Changing an antibody Fv against a bacterial ABM domain-containing protein

The target is a bacterial ABM domain-containing protein, or possibly one domain of it: MILELARIDIKESTNAEFEAALEKAKGVISQAKGFQKISVKKCIEQANRYILLIEWDTLEDHTIGFRESELFKEWRALIGPFFLEPPLVQHYI

The starting Fv, numbered sequentially along each chain: VH: QVQLVQSGAEVKKPGASVKVSCKASGYTGTYIWFHWVRQAPGQGLEWMGETGSKSDSETYNEKFKGKATMTRDTSTSTAYMELSSLRSEDTAVYYCTILKRKITVIAYWGQGTLVTVSS VL: DIVMTQTPLSLSVTPGQPASISCRSSQSLVSSDGYYFLEWYLQKPGQSPKLLIYKVSKRYSGVPDRFSGSGSGTGFTLKISRVEAEDVGVYYCFQDLMYPDTFGGGTKLEIK

Backbone model:
Amino acid sequence: MILELARIDIKESTNAEFEAALEKAKGVISQAKGFQKISVKKCIEQANRYILLIEWDTLEDHTIGFRESELFKEWRALIGPFFLEPPLVQHYI
Amino acid sequence: QVQLVQSGAEVKKPGASVKVSCKASGYTGTYIWFHWVRQAPGQGLEWMGETGSKSDSETYNEKFKGKATMTRDTSTSTAYMELSSLRSEDTAVYYCTILKRKITVIAYWGQGTLVTVSS
Amino acid sequence: DIVMTQTPLSLSVTPGQPASISCRSSQSLVSSDGYYFLEWYLQKPGQSPKLLIYKVSKRYSGVPDRFSGSGSGTGFTLKISRVEAEDVGVYYCFQDLMYPDTFGGGTKLEIK
């Protein structure tokens, strides 16, 4: 099991729209091979910051399988318009 | 063998609308990610937006929101882009493109449609 | 928006000589986990653009091996080891990391 941490900063005043889009995006990523679980946390100190905690069977299921799939393009189309900057992505064991 | 064939050149007066079509053939997937790219005379390429996905979303370059409306007909593998309230600065070649599966980047381009806006 | 700046704006090259085209982005196009979001396109005179290079350095099917791409972070280079007459046109870098997707301003390659 590999834990992905993705820090997402969104455009000012778009929280409700982003959260609605993210609920749809959960349905997209859940179809990916090796996906196990997703948790979303909103930063208390910075209203436009979210952390996604995503569990994968293997690192390659995320970094190759998902990243190079049409599911990733759907994911990007749903939530990518809200990004203020590229997500910071790191993996943990 | 993927081919994109666009509708023919258009000449329009200011204030009119135009709808450009783009038909994909030889594509084997169920869902096609269409992008639209503009090239004004003597200028570079400018990404306008994309359509197509299971999620039924359109993503527009903010510059073209309200100017362009991108739609598709999945039964005919055809994308459409309508430009409203045409002005002389909308004169350009408009390209449709689609992603190549497996590499997921823009790889297939239509021949381009020249839209000329003049009095 | 991510600004893509190409240099030079144009170049003239004697056939058989190398050419080098630079593209700089206003922010990194390589994700923190090493994924690349940079492509190169060629638009020959009177034609639609065509994909040359994707993911910084990968040649698209049918692209001659005299074309190579390199770079990381914010700086990227397209090289042609030996320029041929058929290489004439305008070269564009392109990023699809952040919406809106953006092209560089283009670099015109001519034969001297």

Every structure and every shift in binding here is computed, not measured.

1. Would heavy-chain p.Thr104Leu with light-chain p.Phe37Tyr outcompete the starting baseline? Thr104 grazes target Glu68, Ser69 and Lys73, and Phe37 grazes target Arg67 and Phe72. Yes, binding is predicted to improve, and this candidate becomes the baseline. Leu104 packs against Glu68 and Ser69, while Tyr37 hydrogen-bonds to Arg67. The longer side chains probably close small gaps, though either could be responsible.

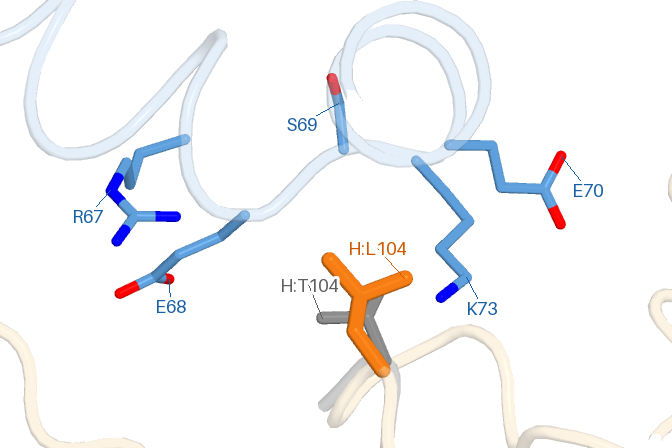
Heavy-chain p.Thr104Leu near target Glu68, Ser69 and Lys73, with the old side chain gray, the new one orange and target residues blue. Each close-up shows one of several predicted models, with close polar atoms joined by dashes; some don't hold up in repeat predictions, and the text doesn't count them.

2. Light-chain p.Asp33Phe, p.Tyr99Gly and p.Asp101Ala: keep or toss? Asp33 and Asp101 form salt bridges with target Arg67 and Arg76 respectively, and Tyr99 lies against target Arg76, Ala77, Gly80 and Pro81. Toss; predicted binding worsens sharply. No reliable pose emerges, plausibly because two charge pairs and a broad ring contact vanish together.

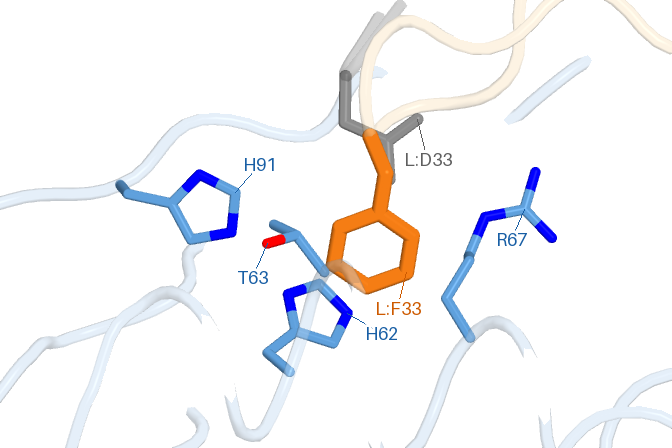
Light-chain p.Asp33Phe, overlaid on the baseline pose, near target Arg67 and His91.

3. What's the verdict on heavy-chain p.Leu104Lys with light-chain p.Tyr99Gly and p.Asp101Arg? Leu104 rests on target Glu68 and Ser69, while Tyr99 and Asp101 both meet target Arg76. Unfavorable: much weaker predicted binding. The placement is uncertain, but losing the ring and facing Arg76 with another positive charge could each hurt.

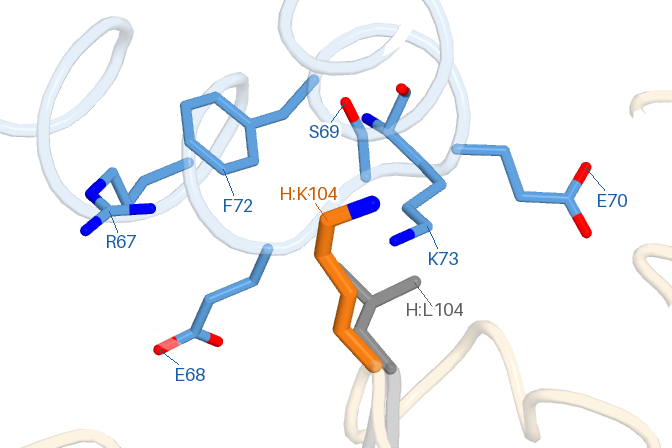
Heavy-chain p.Leu104Lys, overlaid on the baseline pose, near target Glu68, Ser69 and Glu70.

4. Would heavy-chain p.Leu99Ile with light-chain p.Tyr99Ala beat the baseline? Leu99 touches target Lys73, and Tyr99 covers the target helix from Arg76 to Pro81. No, it is predicted to lose badly. Again there is no trustworthy pose. Isoleucine is a modest swap, so suspicion falls on the missing tyrosine ring.

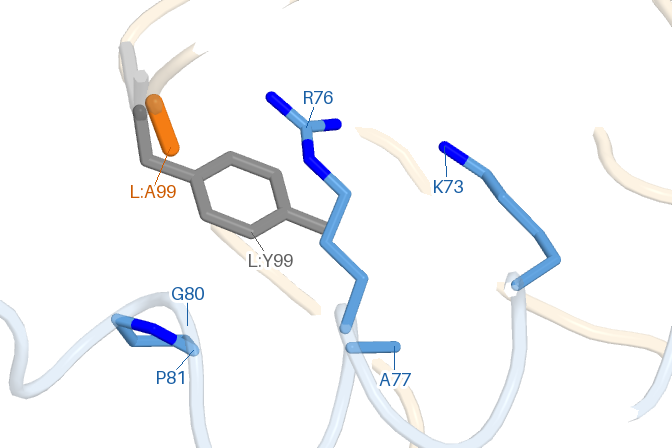
Light-chain p.Tyr99Ala, overlaid on the baseline pose, near target Arg76, Ala77, Gly80 and Pro81.

5. Keep or toss heavy-chain p.Leu104Gly with light-chain p.Tyr37Phe and p.Asp96Glu? Leu104 contacts target Glu68 and Ser69, Tyr37 hydrogen-bonds to target Arg67, and Asp96's backbone bonds to target Arg76. Toss; computed binding weakens. Glu96 adds a salt bridge to target Lys73, but Gly104 hardly reaches the surface and Phe37 packs without a hydrogen bond. Those losses may outweigh the gain.

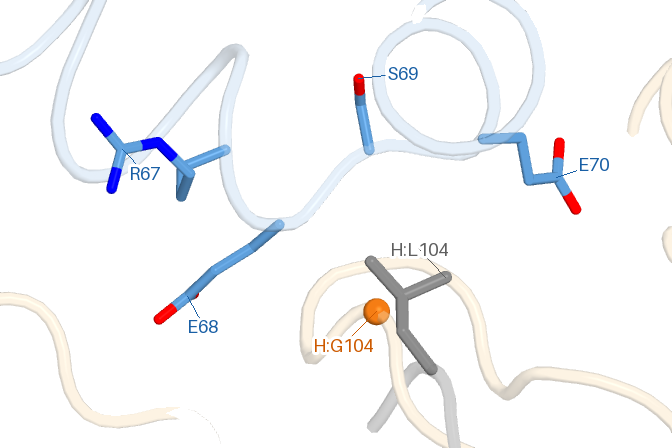
Heavy-chain p.Leu104Gly near target Glu68 and Ser69.

6. How do light-chain p.Ser32Leu and p.Tyr35Lys fare? Ser32 hydrogen-bonds to the backbone of target Val89, and Tyr35 leans on target Arg67. Poorly: predicted binding is far weaker. Leu32 packs on target Leu88 and Val89 but forfeits the hydrogen bond. Lys35 bonds to target Glu68 and the Thr63 backbone, while heavy-chain Glu50 loses its salt bridge to target Lys73. The new contacts seem poor substitutes for the old.

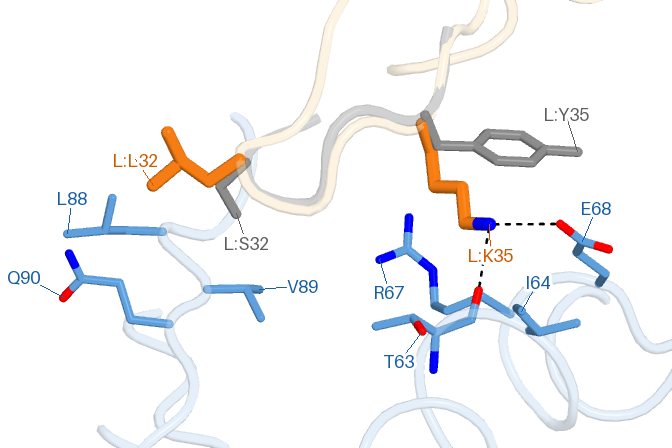
Light-chain p.Tyr35Lys and p.Ser32Leu near target Thr63, Arg67, Glu68, Leu88 and Val89.

7. Could heavy-chain p.Tyr27Arg with light-chain p.Tyr37Gln outcompete the baseline? Tyr27 skims target Glu70, and Tyr37 bonds to target Arg67. Plausibly not; they are predicted to be evenly matched, so the baseline stays. Neither new residue holds a steady contact. Tyr37's hydrogen bond looks dispensable, though contacts gained by light-chain Asp33 and Leu97 may compensate.

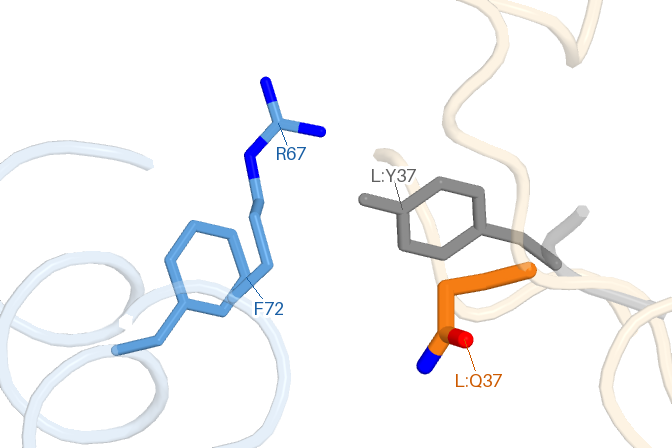
Light-chain p.Tyr37Gln near target Arg67 and Phe72.

8. Heavy-chain p.Tyr31Ser and p.Ile103Tyr with light-chain p.Met98Leu: keep or toss? Tyr31 brushes target Glu70 and Glu74, Ile103 has no stable contact, and Met98 sits on target Phe83, Glu85 and Pro86. Keep; modelled binding improves, and all three enter the baseline. Leu98 covers the same loop, Ser31 brushes Glu70, and Tyr103 stays clear. These contacts do not explain the gain.

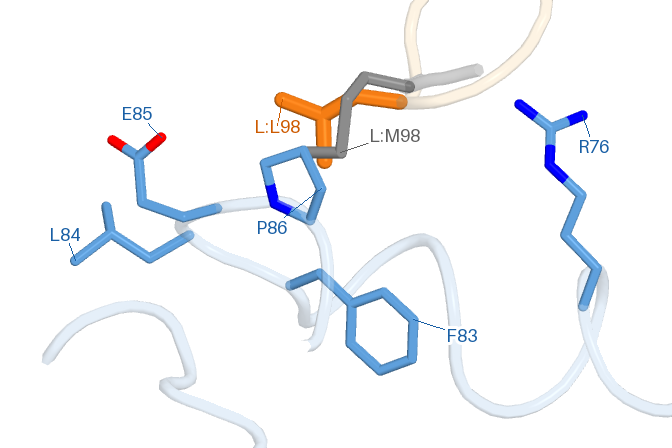
Light-chain p.Met98Leu near target Phe83, Glu85 and Pro86.

9. What's the verdict on light-chain p.Asp33Ser and p.Leu98Phe? Asp33 pairs with target Arg67 and touches target Val89 and His91, while Leu98 sits on the target's Phe83 loop. Unfavorable: predicted binding drops steeply. No dependable pose is found. Serine cannot supply the charge, and phenylalanine may be too bulky for the loop.

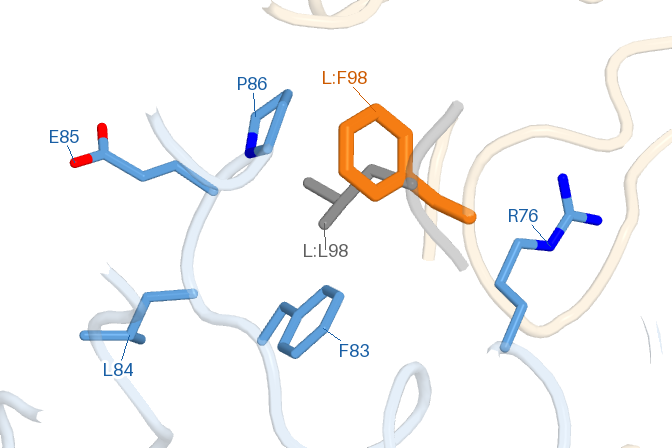
Light-chain p.Leu98Phe near target Phe83, Glu85 and Pro86.

10. Would heavy-chain p.Thr59Pro and p.Leu99Tyr with light-chain p.Lys55Tyr overtake the baseline? Thr59 grazes target Ala77 and Pro81, Leu99 contacts target Lys73, and Lys55 pairs with target Glu68. No, it is expected to bind more weakly. Pro59 packs more closely and the new heavy-chain Tyr99 hydrogen-bonds to Lys73, but the Glu68 salt bridge disappears and light-chain Leu98 leaves target Pro86. Those losses probably dominate.

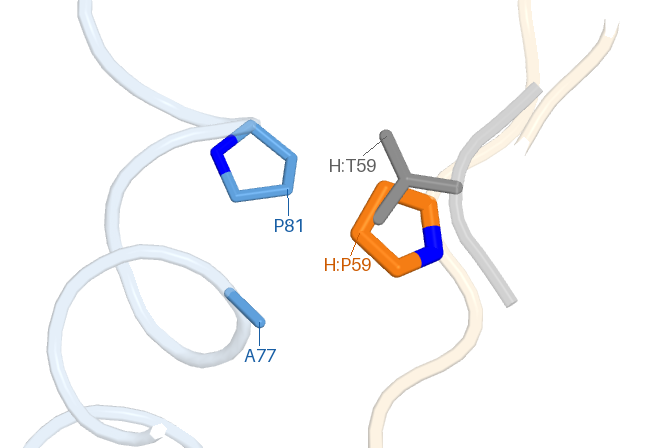
Heavy-chain p.Thr59Pro near target Ala77 and Pro81.

11. Keep or toss heavy-chain p.Ser55Tyr with light-chain p.Tyr35Gln? Ser55 has no lasting contact, whereas Tyr35 lies against target Arg67 and Glu68. Toss; predicted binding worsens greatly. Tyr55 reaches target Val28, Glu74 and Leu78, but Gln35 loses touch and light-chain Lys55 separates from Glu68. The ring at 35 may hold this patch together.

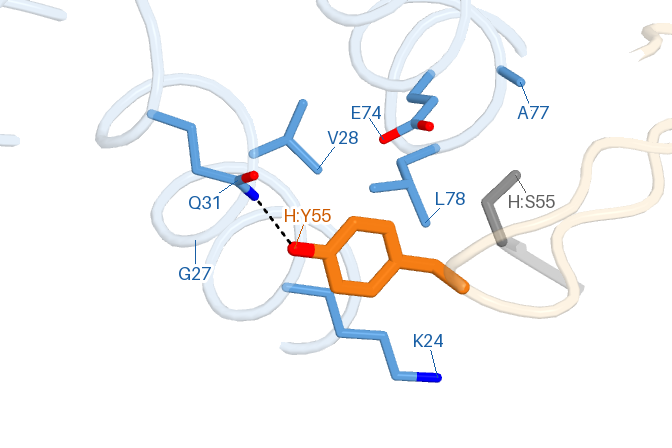
Heavy-chain p.Ser55Tyr near target Val28, Glu74 and Leu78.

12. What happens to binding with light-chain p.Ser32Thr, p.Asp33Phe and p.Leu97Ile? The original residues engage target Leu88 and Val89, Arg67, and Pro86 respectively. It is predicted to become far weaker. The Fv docks differently, with Thr32 bonding to target Glu23 and Lys26, Phe33 on target Glu19, Leu22 and Tyr50, and Ile97 on Glu23. Losing Asp33's salt bridge may unseat the original pose.

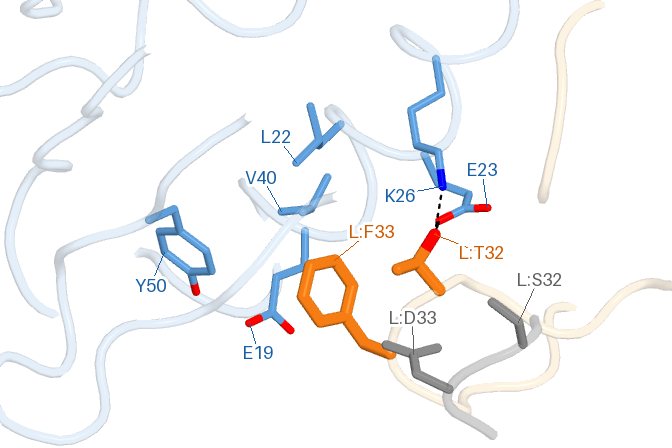
Light-chain p.Asp33Phe and p.Ser32Thr near target Glu19, Leu22, Glu23, Lys26 and Tyr50, with the baseline overlaid on the candidate's pose.

13. Would heavy-chain p.Tyr27Met, p.Glu50Asp and p.Asp56Gly outcompete the baseline? Tyr27 skims target Glu70, Glu50 pairs with target Lys73, and Asp56 has no steady partner. No, it is predicted to lose by a wide margin. None of the replacements holds a contact. Aspartate keeps the charge but is one carbon shorter, probably too short to reach Lys73.

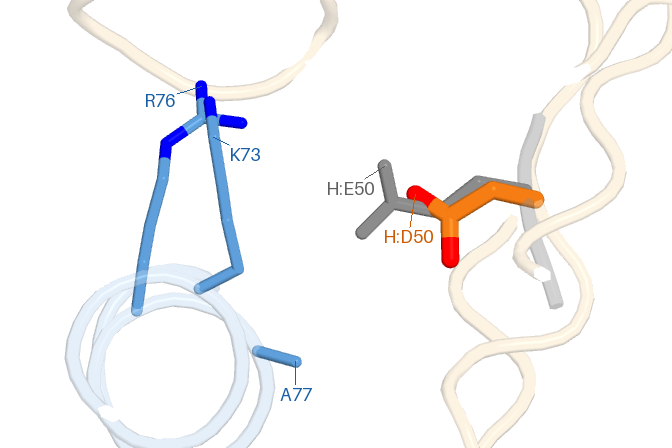
Heavy-chain p.Glu50Asp near target Lys73, Arg76 and Ala77.

14. Heavy-chain p.His35Arg with light-chain p.Ser31Ala and p.Asp96Gln: keep or toss? His35 grazes target Lys73, Ser31 grazes target Arg67, and Asp96's backbone bonds to target Arg76. Toss; computed binding worsens. Ala31 and Gln96 preserve their contacts, but Arg35 puts a positive charge beside Lys73 and Arg76, making repulsion the likely cause.

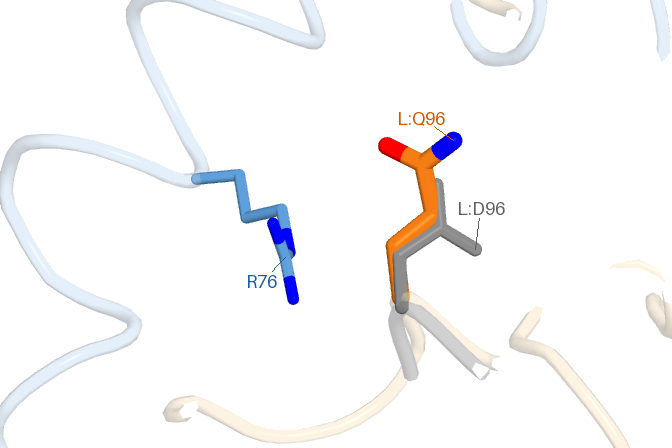
Light-chain p.Asp96Gln near target Arg76.

15. What's the verdict on heavy-chain p.Ser55Thr and p.Leu99Thr with light-chain p.Ser32Asp? Ser55 is unengaged, Leu99 contacts target Lys73, and Ser32 touches target Leu88 and bonds to the Val89 backbone. Indifferent: no real predicted difference, so the baseline stands. Thr55 stays unengaged and Thr99 only brushes Lys73. Asp32 retains the hydrogen bond, suggesting that another small polar residue can serve here.

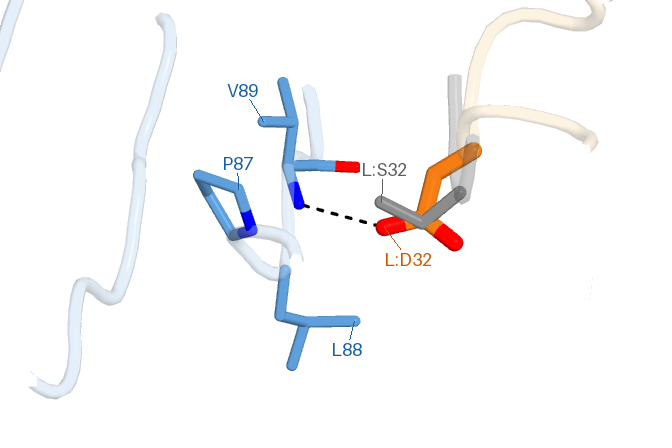
Light-chain p.Ser32Asp near target Leu88 and Val89.

16. Could heavy-chain p.Tyr27Asn with light-chain p.Tyr99Ala beat the baseline? Tyr27 skims target Glu70, and Tyr99 spans target Arg76, Ala77, Gly80 and Pro81. No, its predicted binding is much weaker. Asn27 holds no contact, Ala99 only grazes target Lys11 and Pro81, and light-chain Lys55 and Asp101 lose their salt bridges. Since candidate 7 tolerates losing Tyr27, the ring at 99 is the likelier cause.

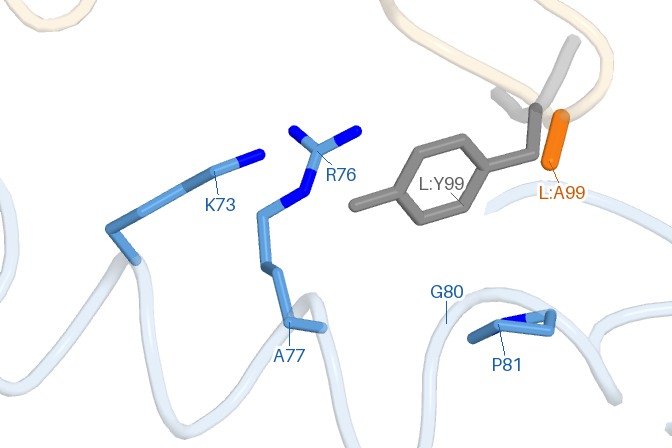
Light-chain p.Tyr99Ala near target Arg76, Ala77, Gly80 and Pro81.

17. Keep or toss heavy-chain p.Ser31Thr with light-chain p.Tyr35Ser and p.Leu97Lys? Ser31 brushes target Glu70, Tyr35 rests on target Arg67 and Glu68, and Leu97 on target Pro86. Toss; modelled binding falls sharply. No convincing pose appears. Losing Tyr35 fits candidates 6 and 11, though a charge beside Pro86 could also hurt.

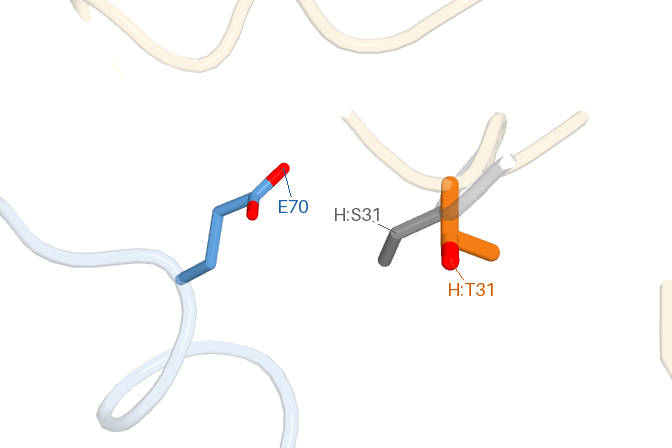
Heavy-chain p.Ser31Thr, overlaid on the baseline pose, near target Glu70.

18. What's the verdict on heavy-chain p.Glu58Thr and p.Arg101Lys with light-chain p.Leu97Tyr? Glu58 has no stable contact, Arg101 pairs with target Glu70, and Leu97 touches target Pro86. Favorable: stronger predicted binding, and all three are kept. Thr58 stays clear, Lys101 preserves the salt bridge, and Tyr97 packs on Pro86. Aromatic rings often sit well on proline, but the unchanged partners leave the cause open.

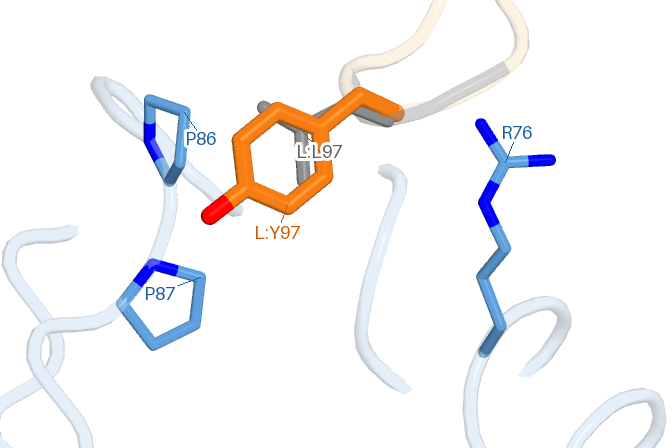
Light-chain p.Leu97Tyr near target Arg76, Pro86 and Pro87.

Candidate 18 is the best design, with a confidently modelled interface and far better predicted binding than the start. It carries heavy-chain p.Tyr31Ser, p.Glu58Thr, p.Arg101Lys, p.Ile103Tyr and p.Thr104Leu, plus light-chain p.Phe37Tyr, p.Leu97Tyr and p.Met98Leu.

Its sequence: VH: QVQLVQSGAEVKKPGASVKVSCKASGYTGTSIWFHWVRQAPGQGLEWMGETGSKSDSTTYNEKFKGKATMTRDTSTSTAYMELSSLRSEDTAVYYCTILKKKYLVIAYWGQGTLVTVSS VL: DIVMTQTPLSLSVTPGQPASISCRSSQSLVSSDGYYYLEWYLQKPGQSPKLLIYKVSKRYSGVPDRFSGSGSGTGFTLKISRVEAEDVGVYYCFQDYLYPDTFGGGTKLEIK

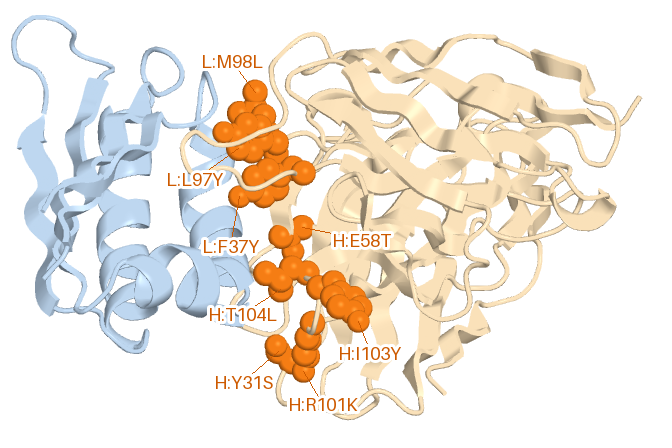
The final complex, with the target pale blue, the binder pale orange and side chains that differ from the start as orange spheres.

What does this target want from a binder? The predictions favor opposite charges long enough to reach its helices: light-chain Asp33, Lys55 and Asp101 for target Arg67, Glu68 and Arg76, and heavy-chain Glu50 and Lys101 for target Lys73 and Glu70. They favor rings at light-chain 99, over target Arg76 to Pro81, and light-chain 35, against target Arg67 and Glu68. A small polar residue at light-chain 32 suits the target's Val89 backbone. The best design also packs heavy-chain Trp33 and Leu104 against the helices, and light-chain Tyr97 and Leu98 against the target's Pro86 loop.

Because the changes come in groups, each assignment is an inference. Still, the predictions argue against removing light-chain Tyr35, Tyr99 or Asp33, shortening heavy-chain Glu50, placing positive charge near target Lys73 and Arg76, or trading established contacts for new ones.